The surface this binder covers is the edge of a β-sheet, together with the helices and loops beside it. The target is a FAS1-like dehydratase domain-containing protein from Pseudomonadota, possibly just one domain of it.

Target sequence: MNVPLVTDAWKADWQPMVAAVGRNFDDRPIVFAADRIEYSAVRRWLEPLEFDCALHYDRDVARRHGHEDVVVPVAALPTFALEPMWRPGDVLFDSDARDAQPSRSAVSGIRCGLEPPTTGFFATDLDIDYLLPVTVGDRLAKHGAWLVACEPKETRVGRGAFITWQSQLVNERLDVVARIRTTFFRYNPSPES

Starting 63-residue minibinder: MDRLRIKFYKINDDLFLVIVKPTFNGKDRTKSFYISSDEYYRLFNDDGDRDDFLDEVILALFR

Here is the predicted structure of the unmutated complex.
């Protein structure tokens, strides 16, 4: 029986994405953060939170717990792995459209060019594995954009797909210190949503 | 913390449910709370800071 169901014909538009699961869509050279992580950067990240853990403030405490230096809080790792968002001479916005996005936005969801047109999206899941500690003096990079899942689905808000991307954070030795998976639902709204 | 899982569930046009499951030394914790859609989309659309989606969500959890 090879006749497709009429109600599921829209899923065919997603099959190029589904077939691409497993591919890395970001093969650019690894670009490390501009600077090594410094004590002051860690402290300034923590102070608005009033987070009081000596591992993140005191080298002697950190060393007594087996670390080479002050431990970077795991929640801060993506911030310290960002390549510079803007440099002198960069164009941060390359469109005047009302809903324009920065040309290098850390928050704008990944596209690979195989997606069918959609008008809506939102993040549904974040899933992070923290694999190795990071200390002051380390320099991090975010590496890769693996498409790890694409599930076409009709939901209450519309027809679309749940798309999961994976990146990893690496240190200068190329050890993977964290794996980050983000799932977005990209969709076309239904009239009843 | 060994793992952090966060799920955003759109309840309606005005409201999201956020479910957060950090894992500490193999032990899971669960916390949930509601945020407005305006607060949710500000997490994605603030282009004036070095804020990361993860940083903003984690800051909201520990305030």
């Amino acid at each position: 029986m090879n006749v497709p169901l009429v109600t599921d014909a829209w899923k065919a538009d997603w099959q190029p994405m589904v077939a691409a699961v497993g591919r890395n869509f970001d093969d650019r050279p690894i670009v490390f953060a501009a600077d090594r992580i410094e004590y002051s950067a860690v402290r300034r990240w923590l102070e608005p939170l009033e987070f009081d853990c000596a591992l993140h403030y005191d080298r002697d405490v950190a060393r007594r717990h087996g670390h080479e230096d002050v431990v970077v809080p795991v929640a801060a790792l993506p911030t310290f792995a960002l390549e510079p968002m803007w440099r002198p001479g960069d164009v941060l916005f390359d469109s005047d459209a009302r809903d324009a996005q920065p040309s290098r936005s850390a928050v704008s969801g990944i596209r690979c060019g195989l997606e069918p047109p959609t008008t809506g999206f939102f993040a549904t899941d974040l899933d992070i594995d923290y694999l190795l500690p990071v200390t002051v003096g380390d320099r991090l990079a975010k590496h890769g954009a693996w498409l790890v899942a694409c599930e076409p689905k009709e939901t209450r808000v519309g027809r679309g797909a749940f798309i999961t991307w994976q990146s990893q954070l690496v240190n200068e030795r190329l050890d993977v210190v964290a794996r980050i998976r983000t799932t977005f639902f990209r969709y076309n709204p239904s009239p009843e949503s | 913390m060994d793992r952090l899982r966060i799920k955003f569930y759109k309840i309606n046009d005005d409201l999201f449910l956020v479910i957060v499951k950090p894992t500490f030394n193999g032990k899971d914790r669960t916390k949930s709370f509601y945020i407005s859609s305006d607060e949710y989309y500000r997490l994605f659309n603030d282009d004036g800071d070095r804020d990361d989606f993860l940083d903003e969500v984690i800051l909201a959890l520990f305030r």

All structures and outcomes here are computed predictions, untested by experiment.

At the start, the binder's first strand pairs with the target strand running from Thr124 to Tyr130, and its second helix lies against the target's Leu49, Ala75, Thr79 and Leu126. Each step makes mutations in the running best binder, initially this design.

## Step 1

Q: Categorise the predicted effect of phenylalanine 16 to tryptophan with leucine 59 to lysine: affinity-enhancing, affinity-reducing or affinity-neutral.

A: Affinity-enhancing, as modelled. On the second strand, Trp16 keeps the packing on target Phe122, with a larger ring. On the second helix, Lys59 gives up target Leu49 and only grazes target Trp45. The pose shifts and binder Lys10 and Ile11 lose contacts, so the gain has no obvious explanation. Both mutations carry forward.

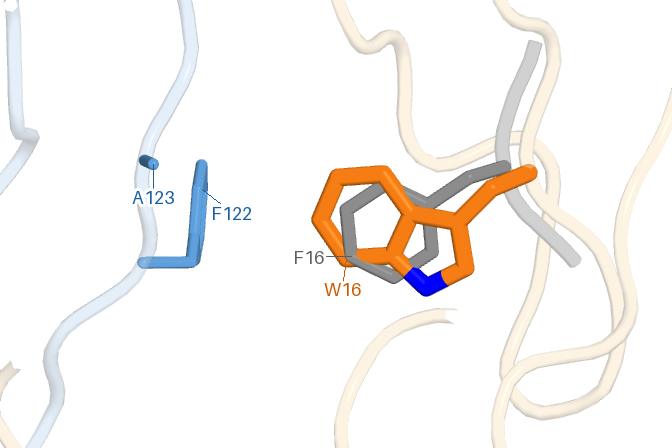
Phenylalanine 16 to tryptophan beside target Phe122 and Ala123, with the old side chain gray, the new one orange and target residues blue. In every panel, a dashed line is a polar contact in that particular model; the discussion ignores those that don't recur across predictions.

## Step 2

Q: How does glycine 48 to tryptophan with aspartate 49 to tyrosine stack up against the running best on predicted binding?

A: Roughly level. These loop positions lose their contact with target Val107, and neither ring finds a steady partner. The pose shifts, trading binder Asp55's hydrogen bond for packing elsewhere. Neither mutation is kept.

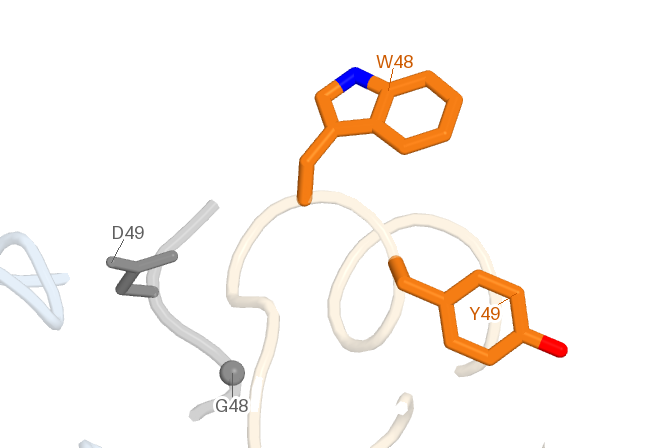
Glycine 48 to tryptophan and aspartate 49 to tyrosine, with the old binder overlaid on the new pose and no target residue near enough to draw.

## Step 3

Q: For isoleucine 6 to lysine with aspartate 55 to glycine, which way does predicted binding move?

A: Sharply downward, with no reliable pose. In the running best, Ile6 pairs with and packs against target Leu126, while Asp55 hydrogen-bonds to target Thr79. Lysine may bring charge into a hydrophobic spot, and glycine removes a polar side chain and may loosen the helix. Both are discarded.

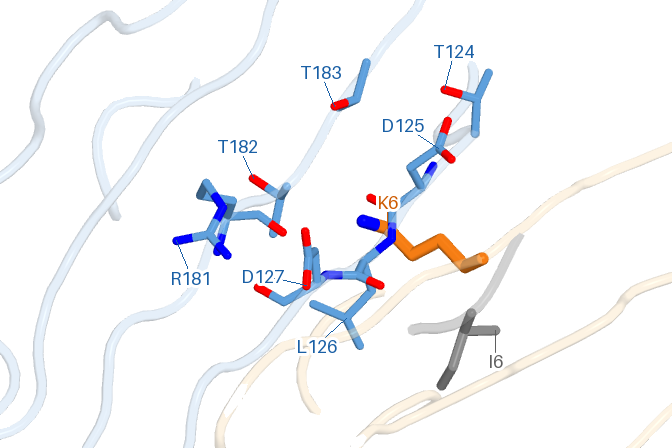
Isoleucine 6 to lysine, overlaid on the earlier pose near target Asp125, Leu126 and Asp127.

## Step 4

Q: Is phenylalanine 44 to methionine with leucine 54 to glutamate expected to increase affinity?

A: No; a large decrease is expected, and the complex cannot be modelled with confidence. Phe44, in a loop, rests on target Ala123. Leu54, on the second helix, packs on target Pro78, Leu126 and Ile180. Burying a carboxylate there is plausibly costly, though methionine may contribute. Both are dropped.

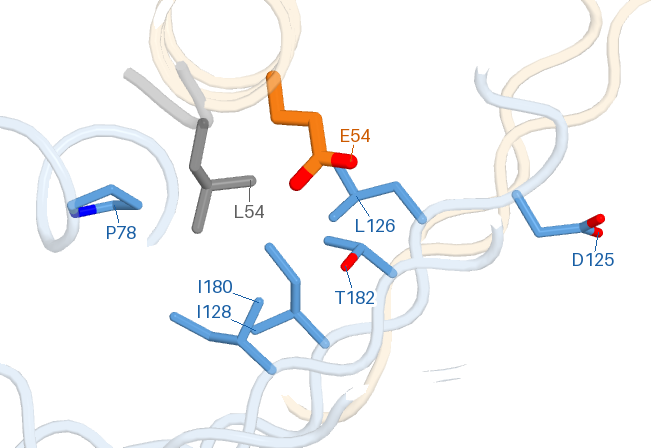
Leucine 54 to glutamate, overlaid on the earlier pose near target Pro78, Leu126 and Ile180.

## Step 5

Q: How would you categorise the predicted effect of leucine 4 to tyrosine with phenylalanine 8 to valine?

A: Strongly affinity-reducing in the prediction, which yields no dependable pose. Leu4 pairs with target Ile128 and packs on target Tyr130; Phe8 pairs with and packs on target Thr124. Enlarging one side chain and shrinking the other may spoil the fit between strands. The running best stays.

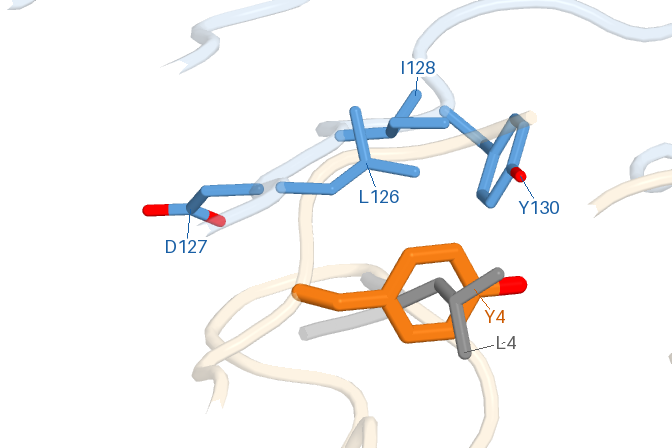
Leucine 4 to tyrosine, overlaid on the earlier pose near target Ile128 and Tyr130.

## Step 6

Q: How does aspartate 49 to glutamate with phenylalanine 53 to lysine compare with the running best on predicted binding?

A: About level. Asp49 packs on target Val107, and Phe53, on the second helix, only brushes target Ala123. Neither replacement holds a steady contact, suggesting that these interactions matter little in this pose. Neither is kept.

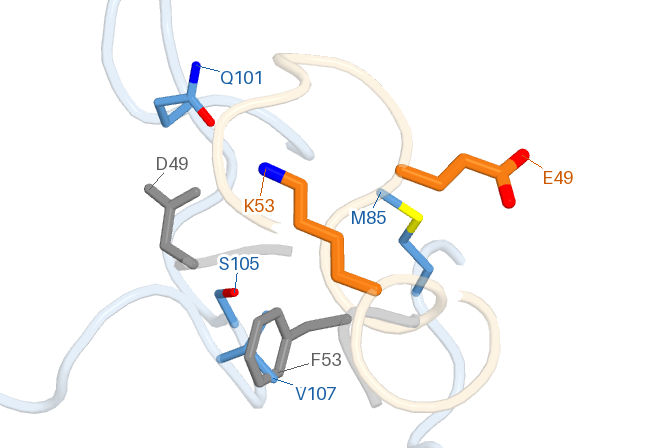
Aspartate 49 to glutamate and phenylalanine 53 to lysine near target Ser105 and Val107, with the old binder overlaid on the new pose.

## Step 7

Q: For aspartate 49 to valine with lysine 59 to glutamate, what is the direction of any predicted change in binding?

A: No directional change is predicted. Val49 leaves target Val107, while Glu59 packs on target Leu49. In the shifted pose, binder Asp55 and Phe62 gain packing, but binder Leu54 leaves target Leu126 and Asp55 loses its hydrogen bond. These changes may cancel. The running best stands.

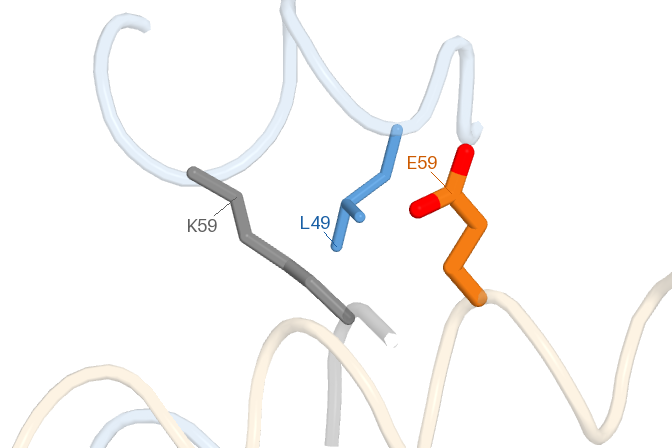
Lysine 59 to glutamate near target Leu49, with the old binder overlaid on the new pose.

## Step 8

Q: Is arginine 3 to alanine with phenylalanine 44 to tyrosine expected to raise affinity?

A: No; a steep fall is expected, and no trustworthy pose emerges. Arg3, on the first strand, forms salt bridges with target Asp127 and Asp129, which alanine cannot do. Tyrosine adds a hydroxyl to the ring that meets target Ala123. Either could be responsible, and both are dropped.

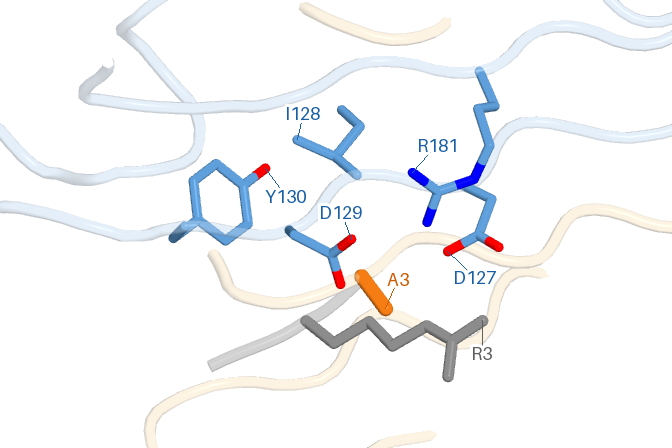
Arginine 3 to alanine, overlaid on the earlier pose near target Asp127, Asp129 and Arg181.

## Step 9

Q: Into which category of predicted effect does isoleucine 6 to leucine with phenylalanine 44 to leucine fall?

A: Affinity-neutral, as computed. Leu6 preserves the backbone pairing and packing with target Leu126. As the pose shifts, Leu44 moves from target Ala123 to Phe121 and Phe122. Both sites appear to accept another hydrophobic side chain, but neither mutation carries forward.

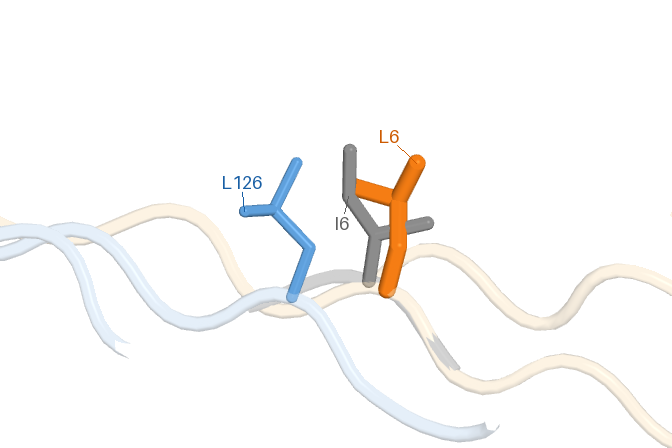
Isoleucine 6 to leucine beside target Leu126.

## Step 10

Q: How does phenylalanine 44 to isoleucine with glycine 48 to phenylalanine stack up on predicted binding?

A: Roughly level with the running best, which stays. Ile44 retains target Ala123 and adds Phe121. Phe48 loses glycine's faint contact with target Val107 and Ile110, so a ring here again finds nothing steady to rest on.

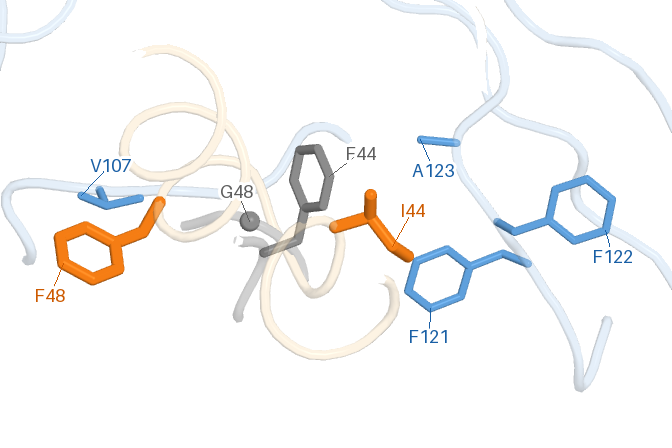
Phenylalanine 44 to isoleucine and glycine 48 to phenylalanine near target Val107, Phe121 and Ala123, with the old binder overlaid on the new pose.

## Step 11

Q: For leucine 54 to tryptophan with phenylalanine 62 to valine, which way does predicted binding go?

A: Neither up nor down. Trp54 keeps target Leu126 but loses Pro78 and Ile180, and Val62, near the chain's end, leaves target Leu49 and Ala75. The pose shifts, perhaps accommodating the ring, but the contacts do not explain why these losses cost so little. Neither mutation is kept.

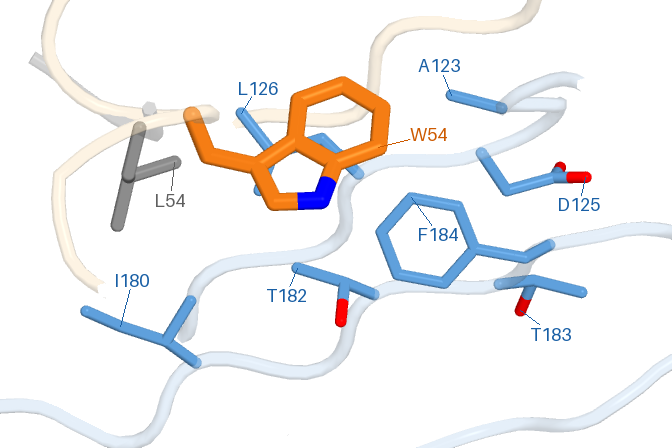
Leucine 54 to tryptophan near target Leu126, Ile180 and Thr182.

## Step 12

Q: Is lysine 10 to glycine with aspartate 52 to asparagine expected to increase affinity?

A: No; no change is expected. Position 10, on the first strand, has no steady target contact before or after. Position 52, on the second helix, swaps a light touch on target Leu82 for one on Val107. Both seem peripheral, and the running best stays.

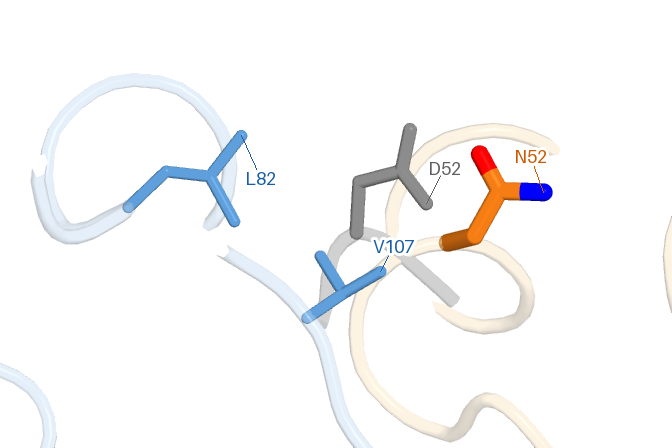
Aspartate 52 to asparagine near target Leu82 and Val107.

## Step 13

Q: Categorise the predicted effect of glycine 48 to asparagine with leucine 54 to alanine.

A: Affinity-enhancing, as modelled. Asn48 makes no steady contact, while Ala54 still reaches target Pro78, Leu126 and Ile180. Binder Phe53 gains target Thr182, and binder Asp55 gains target Pro78 and a hydrogen bond to the backbone of target Thr79. Alanine may let the helix sit closer, though its effect is not isolated. Both mutations carry forward.

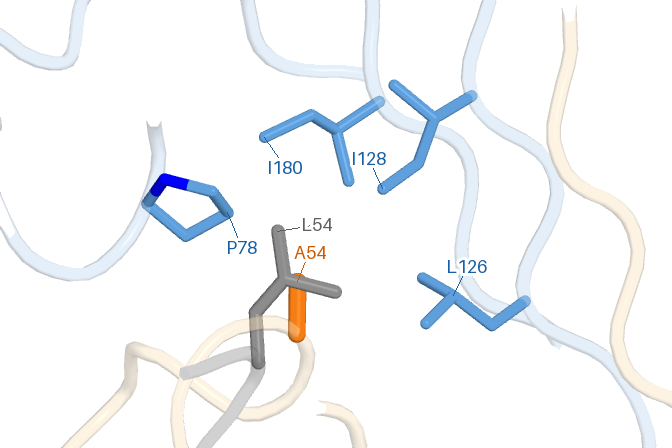
Leucine 54 to alanine among target Pro78, Leu126, Ile128 and Ile180.

## Step 14

Q: How does asparagine 12 to aspartate with alanine 54 to leucine compare with the running best on predicted binding?

A: Behind it. Position 12, on the first strand, has no steady target contact either way. Leu54 packs on target Leu126 and Ile128 but loses Pro78 and Ile180, and binder Asp46 and Phe53 lose packing too. This supports alanine at 54, although the added charge at 12 could contribute. Both are discarded.

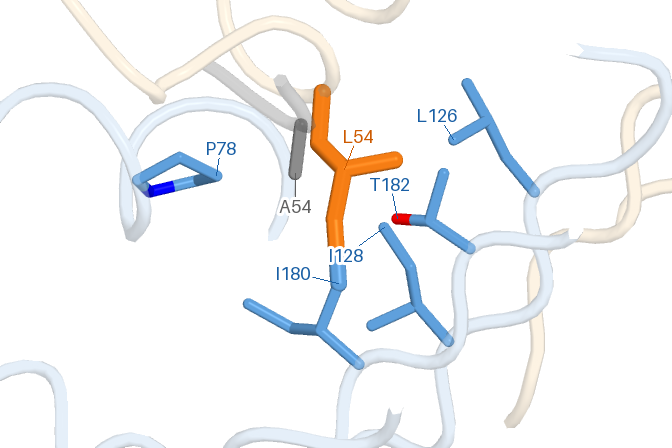
Alanine 54 to leucine near target Pro78, Leu126, Ile128 and Ile180.

## Step 15

Q: For phenylalanine 53 to leucine with isoleucine 58 to valine, what is the direction of any predicted change in binding?

A: Downward: predicted binding deteriorates. Phe53 now packs on target Ala123, Thr182 and Phe184, whereas leucine only skims Ala123. Further along the helix, Val58 keeps target Ala75 but exchanges Pro78 for Trp45. The smaller pair probably fills this surface less well, and the ring at 53 may matter more than in step 6. Neither is kept.

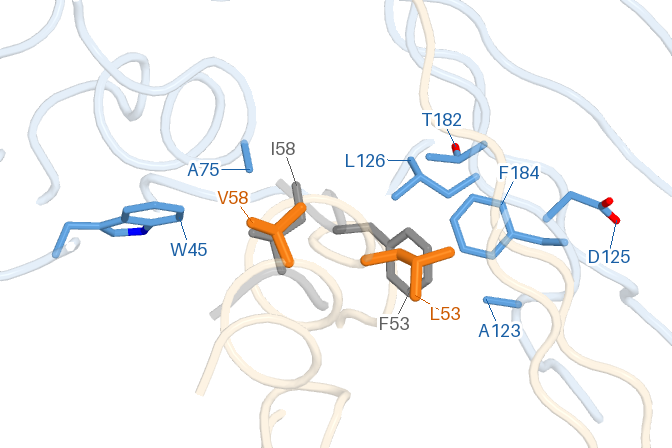
Phenylalanine 53 to leucine and isoleucine 58 to valine near target Trp45, Ala75, Ala123 and Thr182.

## Step 16

Q: Is aspartate 2 to asparagine with phenylalanine 44 to tyrosine expected to improve affinity?

A: No; a large decrease is expected. Asn2 keeps the backbone bond to target Tyr130 and adds packing there, while Tyr44 moves from target Ala123 to Phe121 and Phe122. Binder Met1 loses its packing, and binder Arg3 its salt bridge to target Asp127. Tyr44 also appears in step 8, making it suspect, though it is never tested alone. Both are dropped.

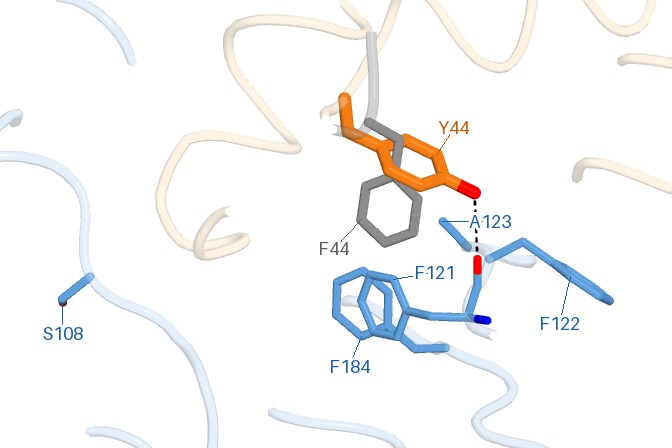
Phenylalanine 44 to tyrosine near target Phe121, Phe122 and Ala123.

## Step 17

Q: How would you categorise the predicted effect of arginine 3 to lysine with phenylalanine 53 to alanine?

A: Strongly affinity-reducing, as computed. Lys3 keeps the charge but loses the salt bridges to target Asp127 and Asp129, perhaps for want of arginine's broad guanidinium group. Ala53 has none of the ring's packing, and the pose shifts. Either loss could drive the result. The running best stays.

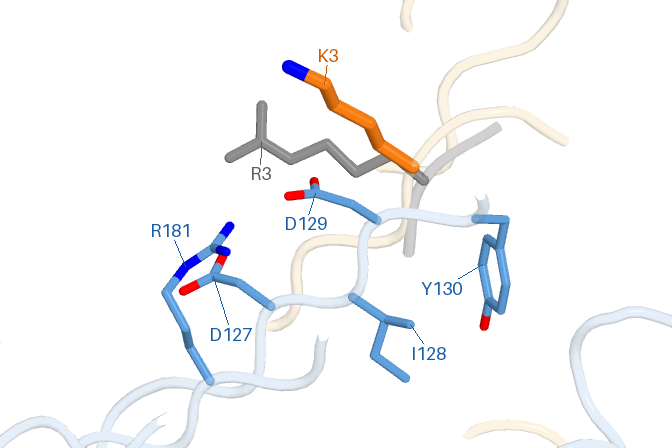
Arginine 3 to lysine near target Asp127, Asp129 and Arg181.

## Step 18

Q: How does isoleucine 6 to phenylalanine with arginine 50 to leucine stack up against the running best on predicted binding?

A: Ahead of it. Phe6 maintains the pairing and packing with target Leu126. On the second helix, Arg50 has no steady contact, whereas Leu50 packs on target Ile110 and Trp165 and makes a backbone hydrogen bond to target Lys142. Binder Asp46 gains a salt bridge to target Arg111. The added hydrophobic packing is a plausible cause, though Phe6 may share the credit. Both mutations carry forward.

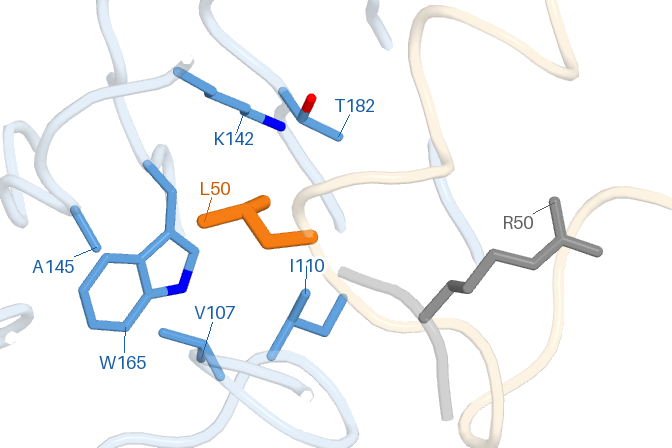
Arginine 50 to leucine near target Ile110, Lys142 and Trp165, with the old binder overlaid on the new pose.

## The overall best

The step 18 design is the overall best, with a confidently modelled interface and far better predicted binding than the start. It carries Phe6, Trp16, Asn48, Leu50, Ala54 and Lys59.

Final sequence: MDRLRFKFYKINDDLWLVIVKPTFNGKDRTKSFYISSDEYYRLFNDDNDLDDFADEVIKALFR

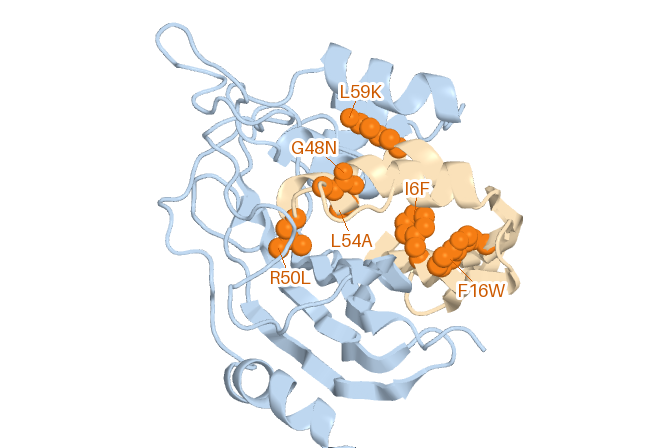
The whole final complex, with the target pale blue, the binder pale orange and side chains that differ from the start as orange spheres.

## What this target wants

The predictions favor a binder strand whose positions 2, 4, 6 and 8 pair with target Tyr130, Ile128, Leu126 and Thr124. Leu4, Phe8 and a hydrophobic residue at 6 supply packing, while Arg3 and Lys7 meet the target's Asp125, Asp127 and Asp129. Binder Trp16 and Tyr40 cover target Phe122, and position 44 accepts phenylalanine, leucine or isoleucine.

Along the second helix, they favor leucine at 50 against target Ile110 and Trp165, phenylalanine at 53 against target Thr182, alanine at 54 against target Pro78, Leu126 and Ile180, and isoleucine at 58 against target Ala75. Binder Asp55 hydrogen-bonds to target Thr79, and binder Asp46 and Asp51 meet the target's Arg111, Arg186 and Lys142.

Since mutations come in pairs, the warnings are inferences. The predictions disfavor replacing Arg3, placing charge at 6 or 54, glycine at 55, tyrosine at 44, and shrinking Phe53 once it is well packed. Rings at 48 and 49 bring no predicted benefit.